Mutations at the interface between a minibinder and an integrase

The target is an integrase, or possibly one domain of it, with the sequence: MASYVKRSGKWQARISWYDTAGKRRFKNKGGFTTKSLAKKWAVENEANLAKGILTDKEITFADYVDQWVTTYKEPKVAKITLDRYHYTANEVRRFFKLTPIRQVTRTMYQEFINDYGSCHAPPTVKKVNSYIRSAVKSAILDDYLIKDFTQGVELNSDKSRSIKVDYLNKAEIHRLIQHAEAGLTRRYTSRHMIVTAIYTGMRLAEIQALTWSDIDWIKSTITINKSWDAHTRQFKPTKTESSNRVIKVNRHLLALLRGLRTHSKSNMVFLTQFGTIPTSNAVNKTLRTLLADLGINRQNFHFHSLRHSHVALLLASGIDLYAISKRLGHSSTVITSNTYAYLIDEYKAQTDELIIAALESI

The starting design is an 80-residue minibinder: MSAYDEFFDLQDQIQEHFGLDDDEFDEVFERVVERNYDDDDADELINGPEPDEDDEEGWRKRLAAAYLVLQEAEDYIDDR

Predicted complex (target, then binder):
């Protein structure tokens, strides 16, 4: 029911309704220059009441999500996780701006998801939607909203934004080895460590911890049973039993390491000119320089990516996943298959051809 | 896409790919940062204030750390 009063030369409109508890509520707006404008406001607001979308609580969608994060999440979550909630709140604010939460429709929310998903990966869209749905359910419990406008949303995303680990192909590996070996010096062992990582797939911490007693020159093996902790500057055992392993190595790597041993005064295989363990930063600086010299543009490639390149080479050569998993020191082939799922899928057609060839050779 | 936006897109992809919950991602991020950064830079990334969303340089630094997590997370999955 609407009423109108003229006050100080301007019109005021008042509407009234009964809330779900049967209590009478009022909403007023003044300052209209004409009665017609006041009536238009009243008619629009009464139409909203008839649709069941009016409450006496008003908040923008973006402001509610910010309050929800502050009230319910900030006390409960770690800092990095809290940053994720703040990011979600900022995305709501970017799209919905000053839109009142009760004016958000299912169509508007679907438009947000379509817009957001046009340039975001599937898991990102799923997480953002999940957080927003939790906030909207909370808004209903807090009496800001009656209907869940997120219900029934269809998720859209940019499926081309799948992640994959960085690796080098066989030709790039060959060029990197040749370039690294062309500049070997006894004063700086970072190039030796890079070549070792390529041929062994060892973790940087395992390479840093390598001693001459770990190398069996007769059996052509390296024993891996310890790692370097750069933070404490101490050796420690490998973390799992599966990480303890003996790997076969090629003659080229052994010749390179034998050349380094000839002038060594330490049990450690890899030292700086100052007798210290080469740091991750030092080795990665050398790696970036070598890649730049070769014109290999991998913006996010670092030392651990050499281990991925080792796996890529073995997969391309038809080495089975179990053998690769054992060489890497993984406790389960699931870790190996999950890490390298993209590479495994890329070789599927080649695998099918090999299967058929084997069957036809019967 | 800003570095801010790209960081969270990458984080969610890493978590799905490796099967990490939020707490596990935080732990892996800290361990990778501690391994690969000096003490001052690591402390800033782990304990420092969140960069403003429009601080492109601050978020590019965090994004670089998240790319290291992508490359090294395999090492820490066996520890959980």
């Amino acid at each position: 029911m609407a009423s109108y009063v003229k006050r100080s030369g301007k019109w005021q409109a008042r509407i009234s309704w009964y809330d779900t508890a049967g209590k009478r509520r009022f909403k007023n707006k003044g300052g209209f220059t004409t009665k017609s404008l006041a009536k238009k406001w009243a008619v629009e607001n009464e139409a909203n009441l008839a649709k069941g979308i009016l409450t006496d609580k008003e908040i923008t969608f973006a402001d509610y999500v910010d309050q929800w994060v502050t009230t319910y999440k900030e006390p409960k979550v770690a800092k990095i996780t809290l940053d994720r909630y703040h990011y979600t709140a900022n995305e709501v604010r970017r799209f919905f701006k000053l839109t009142p939460i009760r004016q958000v429709t299912r169509t508007m929310y679907q438009e947000f998801i379509n817009d957001y998903g046009s340039c975001h990966a599937p898991p990102t869209v799923k997480k953002v939607n999940s957080y927003i749905r939790s906030a909207v359910k909370s808004a209903i419990l807090d009496d800001y909203l009656i209907k869940d406008f997120t219900q029934g949303v269809e998720l859209n995303s940019d499926k081309s934004r799948s992640i994959k680990v960085d690796y080098l192909n066989k030709a790039e590996i060959h060029r990197l080895i040749q370039h690294a070996e062309a500049g070997l010096t006894r004063r700086y062992t970072s190039r030796h460590m890079i070549v070792t990582a390529i041929y062994t797939g060892m973790r940087l911490a395992e390479i840093q911890a390598l001693t001459w007693s770990d190398i069996d020159w007769i059996k052509s093996t390296i024993t891996i049973n310890k790692s370097w902790d750069a933070h404490t500057r101490q050796f420690k055992p490998t973390k799992t039993e599966s990480s303890n392993r003996v790997i076969k190595v090629n003659r080229h790597l052994l010749a390179l390491l034998r050349g380094l041993r000839t002038h060594s005064k330490s049990n450690m295989v890899f030292l700086t000119q100052f007798g210290t363990i080469p740091t991750s930063n030092a080795v990665n600086k050398t790696l970036r320089t070598l890649l730049a010299d070769l014109g290999i543009n991998r913006q996010n490639f670092h030392f651990h990516s050499l281990r991925h390149s080792h796996v890529a080479l073995l997969l391309a050569s038809g080495i089975d996943l179990y053998a690769i998993s054992k060489r890497l020191g993984h406790s389960s082939t699931v870790i190996t298959s999950n890490t390298y799922a993209y590479l495994i899928d890329e070789y599927k057609a080649q695998t099918d051809e090999l299967i058929i060839a084997a069957l036809e050779s019967i | 896409m800003s570095a801010y936006d790209e960081f969270f897109d990458l984080q969610d992809q890493i978590q799905e790919h490796f099967g990490l919950d939020d707490d596990e991602f935080d732990e892996v991020f800290e361990r990778v940062v501690e391994r690969n950064y000096d003490d001052d830079d690591a402390d800033e990334l782990i304990n420092g204030p969140e960069p403003d969303e429009d601080d492109e340089e601050g978020w590019r630094k965090r994004l670089a750390a998240a790319y290291l997590v992508l490359q090294e997370a395999e090492d820490y999955i066996d520890d959980r």

The site has two main regions. The binder's first helix lies against the target's Arg84, Tyr87, His120 to Lys127, and Arg161 to Ile163. Its fourth helix presents acidic side chains to a basic, histidine-rich patch that includes Arg203, His302, His304, Arg307 and His330. Of the residues named here, those numbered below 80 belong to the binder and the rest to the target. Nothing has been tested experimentally, so all structures and effects on binding are computed predictions.

The first step changes Phe8 to Thr, Arg62 to Val and Asp78 to Thr. Phe8 rests against the target's Asp83, Arg84 and Tyr87, Asp78 hydrogen-bonds to Ser331, and Arg62 has no lasting partner. The variant is a poorer predicted binder than the start. Thr8 reaches only Tyr87 and Thr78 loses hold of the target, so either loss could be responsible.

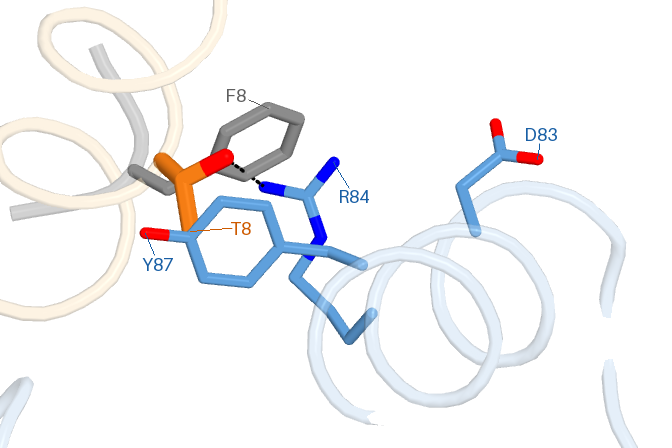
Phe8 to Thr near the target's Asp83, Arg84 and Tyr87, with the old side chain gray, the new one orange and target residues blue. The close-ups each come from a single predicted structure, whose polar contacts are dashed; the description keeps to bonds found in a majority of the models.

The next step combines Asp5 to Glu, Glu50 to Tyr and Glu74 to Gln. Asp5 hydrogen-bonds to Tyr87 and His120, Glu50 sits beside Asp83, and Glu74 bonds to His304 and His330 while forming a salt bridge with Arg307. The predicted effect is strongly negative. The binder can no longer be placed reliably on the target, leaving no contacts to interpret.

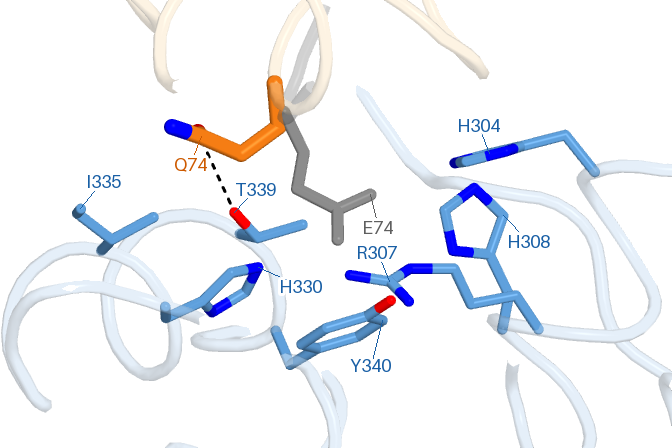
Glu74 to Gln near the target's His304, Arg307 and His330.

Again from the starting design, Asp5 to Ser and Glu50 to Ser accompany His17 to Leu. The two acids lie near the target's Glu91 and Asp83, respectively, while His17 touches Ile163 and bonds to the Asn338 backbone. This is a better predicted binder and becomes the running best. Ser5 keeps the bonds to Tyr87 and His120, Ser50 bonds to Asp83, and Leu17 only grazes Asn338. Relief of repulsion between acids is a plausible cause, though no mutation is isolated.

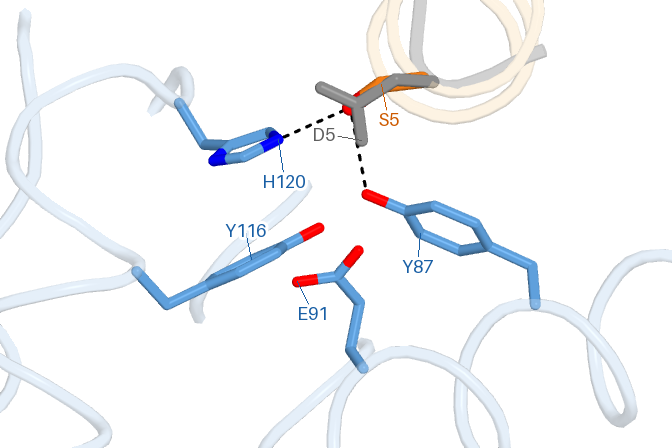
Asp5 to Ser near the target's Tyr87, Glu91 and His120.

Gln13 to Asn, Leu68 to Glu and Gln71 to His follow. Gln13 bonds to the backbone of Arg161 and Ile163, Leu68 leans on His302, and Gln71 bonds to His304, Ser305 and His308. The combination is predicted to be neutral and is not retained. Asn13 preserves the backbone bonds, and His71 engages His302 as Glu68 leaves it, so gains may offset losses.

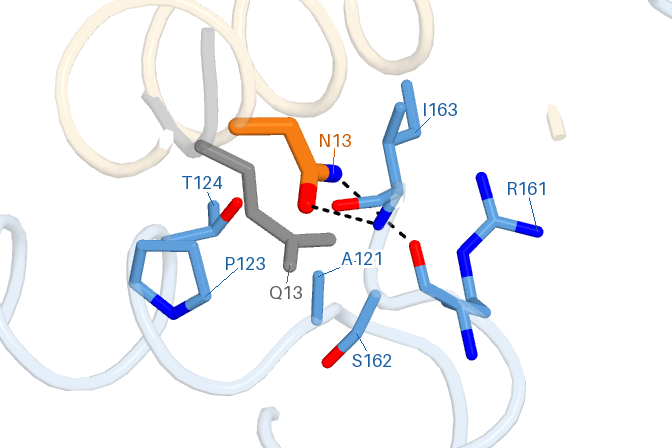
Gln13 to Asn near the target's Arg161, Ser162 and Ile163.

Another step pairs Gln11 to Arg with Lys61 to Phe. Gln11 scarcely reaches Arg84, and Lys61 has no regular target contact. The pair is predicted to stabilize the complex and joins the running best. Arg11 hydrogen-bonds to Thr81 and lies along Arg84, while the binder's Phe7 now meets Ile80. These gains may outweigh repulsion from Arg84 and Lys127, although Phe61, still without a partner, could contribute through the binder's fold.

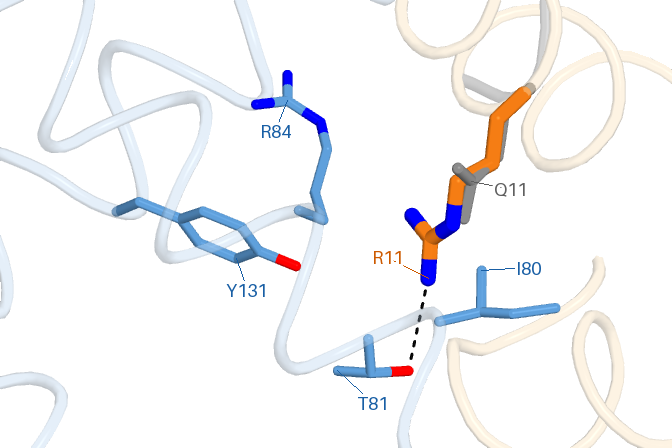
Gln11 to Arg near the target's Ile80, Thr81 and Arg84.

On this background come Leu17 to Tyr, Glu74 to Asn and Asp78 to Asn. Leu17 brushes Asn338, Glu74 holds His304, Arg307 and His330, and Asp78 bonds to Ser331. The variant is predicted to bind much more weakly. Tyr17 gains Ile163 and a bond to the Asn338 backbone, but Asn74 turns to Ile335 and Thr339, and Asn78 releases Ser331. Removing two carboxylates beside a basic patch probably costs more than the tyrosine recovers.

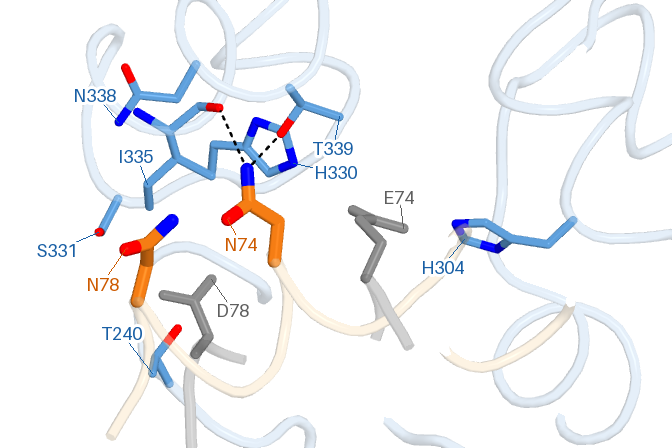
Glu74 to Asn and Asp78 to Asn near the target's His304, His330, Ser331 and Ile335.

Leu70 to Val and Glu74 to Lys alter a contact with Ile163 and the network around Arg307, respectively. Together they are predicted to be strongly deleterious. Val70 still touches Ile163, whereas Lys74 abandons the glutamate's partners and lies near Arg203, and the binder's Gln71 and Glu72 lose hydrogen bonds. Charge reversal is the likelier cause.

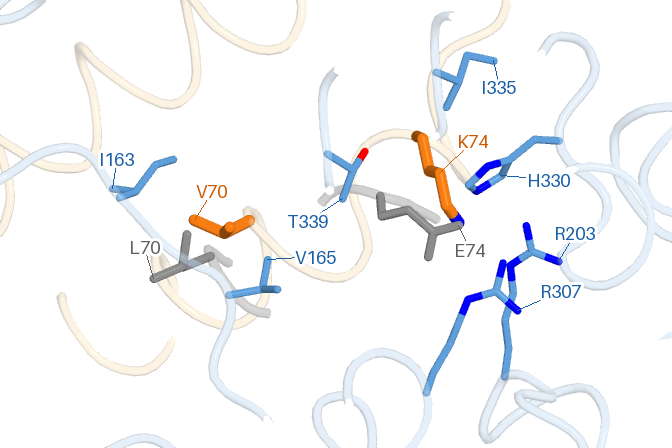
Glu74 to Lys and Leu70 to Val near the target's Ile163, Arg203 and Arg307.

Arg11 to Glu is then tried with Phe29 to Met. Arg11 engages Thr81 and Arg84, and Phe29, on the second helix, rests on Ile80. The result is a far poorer predicted binder. Met29 keeps its partner, but Glu11 loses Thr81 and hardly meets Arg84 despite their opposite charges. Reach and hydrogen bonding may matter more here than charge pairing.

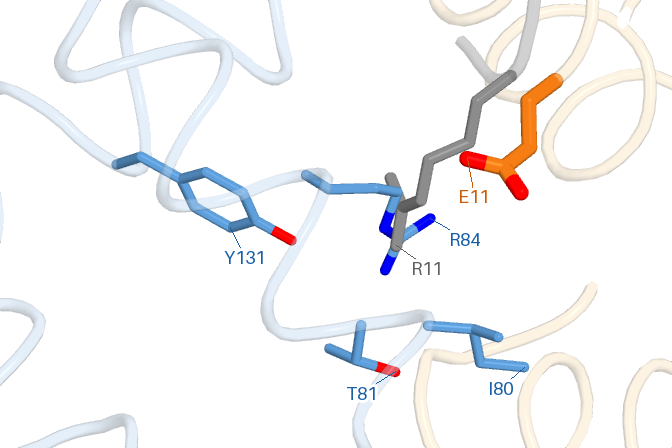
Arg11 to Glu near the target's Thr81 and Arg84.

The following step introduces Leu17 to Gln, Phe29 to Leu and Leu68 to Ala, at positions facing Asn338, Ile80 and His302, respectively. The predicted effect is negative. Gln17 gains Ile163 and a bond to the Asn338 backbone, but Leu29 and Ala68 nearly lose their partners, and Arg11 releases Thr81. Because losing the Leu68 contact is tolerated in an earlier combination, looser packing around Ile80 seems the better explanation.

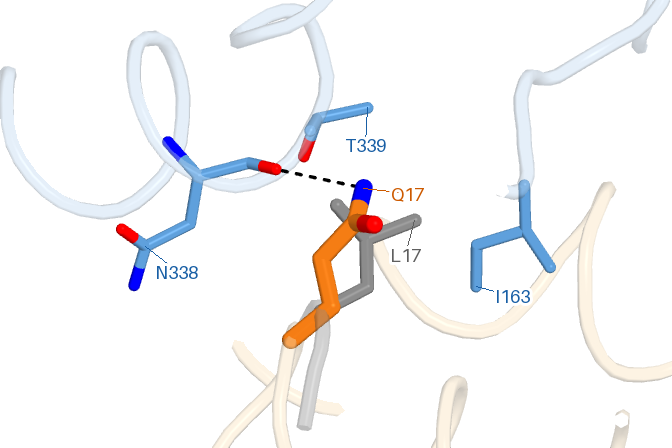
Leu17 to Gln near the target's Ile163 and Asn338.

Glu6 to Ile, Leu68 to Tyr and Tyr76 to Ile come next. Glu6 skims Arg161, Leu68 contacts His302, and Tyr76 has no consistent partner. These mutations are predicted to destabilize the complex. The new side chains make much the same contacts as the old, leaving the cause unclear, although the binder's Ile77 slips off Ile335.

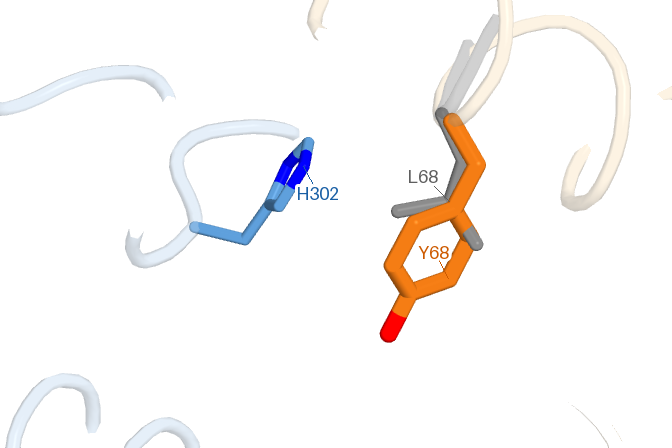
Leu68 to Tyr beside the target's His302.

Phe8 to Trp is paired with Gln71 to Lys. Phe8 covers Asp83, Arg84 and Tyr87, while Gln71 bonds to Ser305, His308 and the Asp166 backbone. Much weaker binding is predicted. Trp8 keeps the same neighbors, but Lys71 retains only its contact with His302. Lysine may be unable to supply a substitute hydrogen bond as histidine does, or the larger ring may disturb the first helix, where Phe7, Leu10 and Arg11 lose contacts.

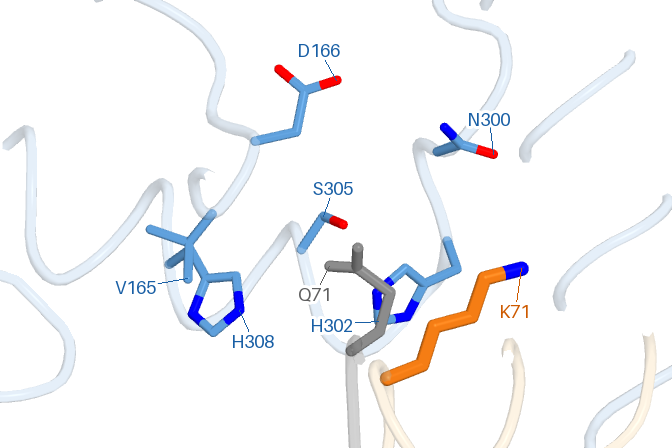
Gln71 to Lys near the target's Asp166, His302, Ser305 and His308.

Tyr4 to Phe and Asp79 to Trp affect opposite ends of the binder. Tyr4 lies on Tyr87 and bonds to Asn90, and Asp79 forms a salt bridge with Lys239. The pair is predicted to be deleterious. Phe4 and Trp79 still touch Tyr87 and Lys239, but both polar interactions disappear, suggesting that at least one is useful.

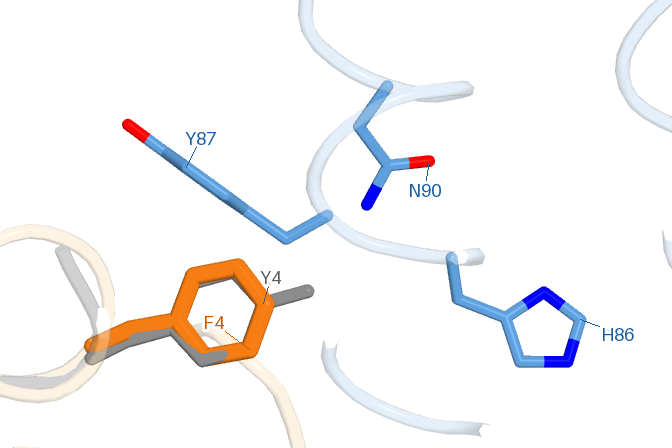
Tyr4 to Phe near the target's Tyr87 and Asn90.

A further step makes Gln13 to Tyr, Arg31 to Ala and Glu74 to Ala. Gln13 grips the backbone of Arg161 and Ile163, Arg31 sits near the similarly charged Lys239, and Glu74 pairs with Arg307. This variant is predicted to bind more weakly. The binder shifts on the target, with Tyr13 touching only Ile163, Ala31 making no steady contact and Ala74 just reaching Ile335. Lost polar bonds in both regions probably outweigh any relief of repulsion.

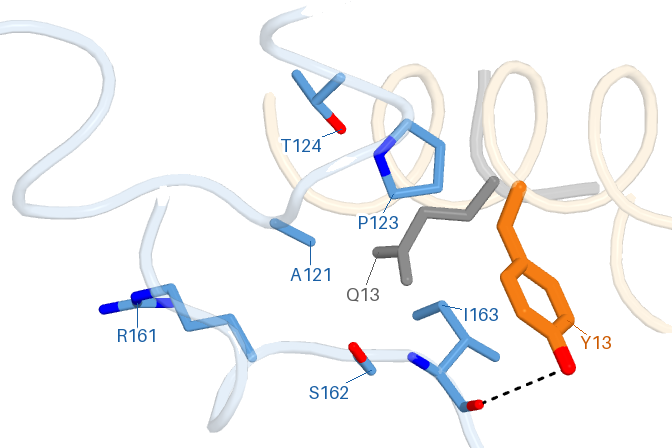
Gln13 to Tyr near the target's Pro123, Arg161 and Ile163.

Met1 to Ala, Phe18 to Trp and Asp39 to Ile are made together. Met1 lies against His120 and Arg161, Phe18 meets Thr339, and Asp39 grazes His231. The predicted effect is neutral, and the running best stands. Ala1 and Ile39 lack partners while Trp18 adds Val165, so these contacts may be minor or may cancel.

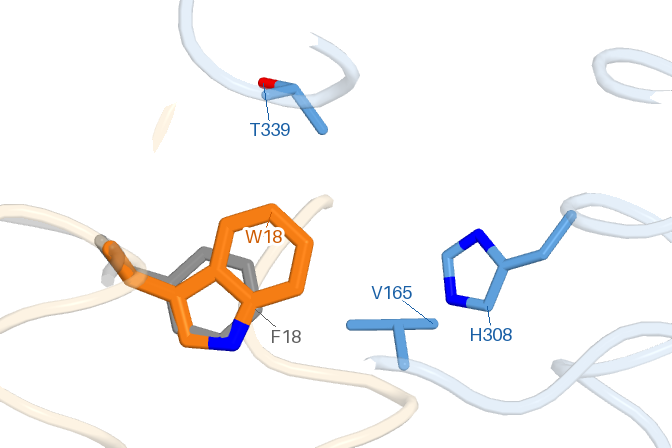
Phe18 to Trp near the target's Val165 and Thr339.

Arg11 to Tyr, Gln13 to Phe and Arg35 to Ile replace, respectively, a partner of Thr81, a partner of the Arg161 and Ile163 backbone, and a marginal neighbor of Leu204 and Ala205. The outcome is a poorer predicted binder. Tyr11 still engages Thr81 and Arg84, but Phe13 keeps only a contact with Ile163. As with tyrosine at position 13, loss of the amide's hydrogen bonds is a likely cause.

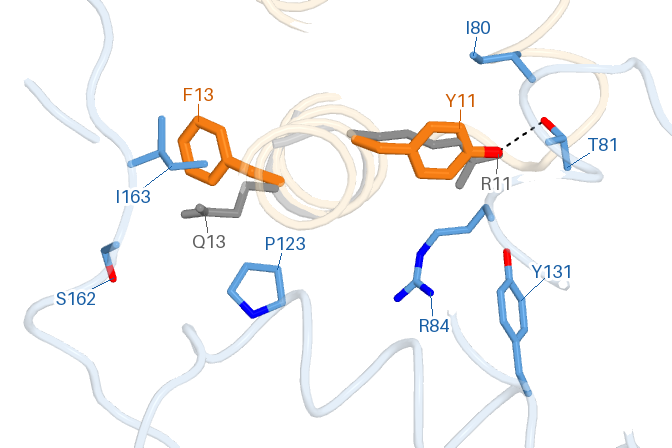
Gln13 to Phe and Arg11 to Tyr near the target's Thr81, Arg84 and Ile163.

The best design overall carries Asp5 to Ser, Gln11 to Arg, His17 to Leu, Glu50 to Ser and Lys61 to Phe, and is predicted to bind much more tightly than the start. Its sequence is: MSAYSEFFDLRDQIQELFGLDDDEFDEVFERVVERNYDDDDADELINGPSPDEDDEEGWRFRLAAAYLVLQEAEDYIDDR

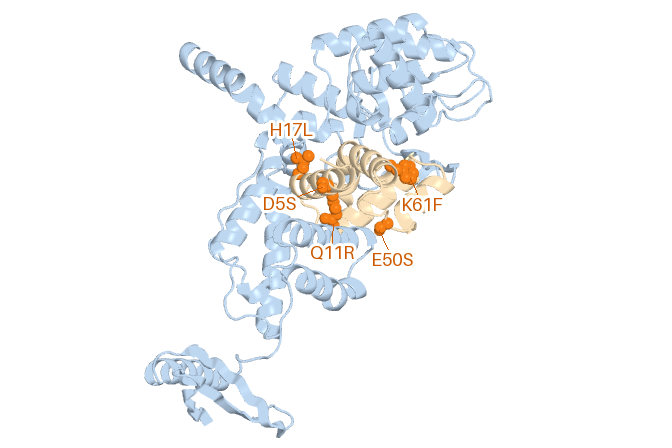
The final complex, with the target pale blue, the binder pale orange and side chains that differ from the start as orange spheres.

Since every step changes several residues, preferences at single positions remain inferences. On the first helix, the predictions favor tyrosine at 4, phenylalanine at 8, arginine at 11 to reach Thr81, and an amide at 13 to bond with the target backbone. They also favor small, uncharged polar residues at 5 and 50, beside target acids, and phenylalanine at 29 against Ile80. On the fourth helix, they favor glutamine or histidine at 71 and acids at 74, 78 and 79, with Glu74 the best supported because every variant lacking it fares worse. The choices to avoid, on these predictions, are aromatic rings at 13, glutamate at 11, lysine at 71, and any loss or reversal of the charge at 74.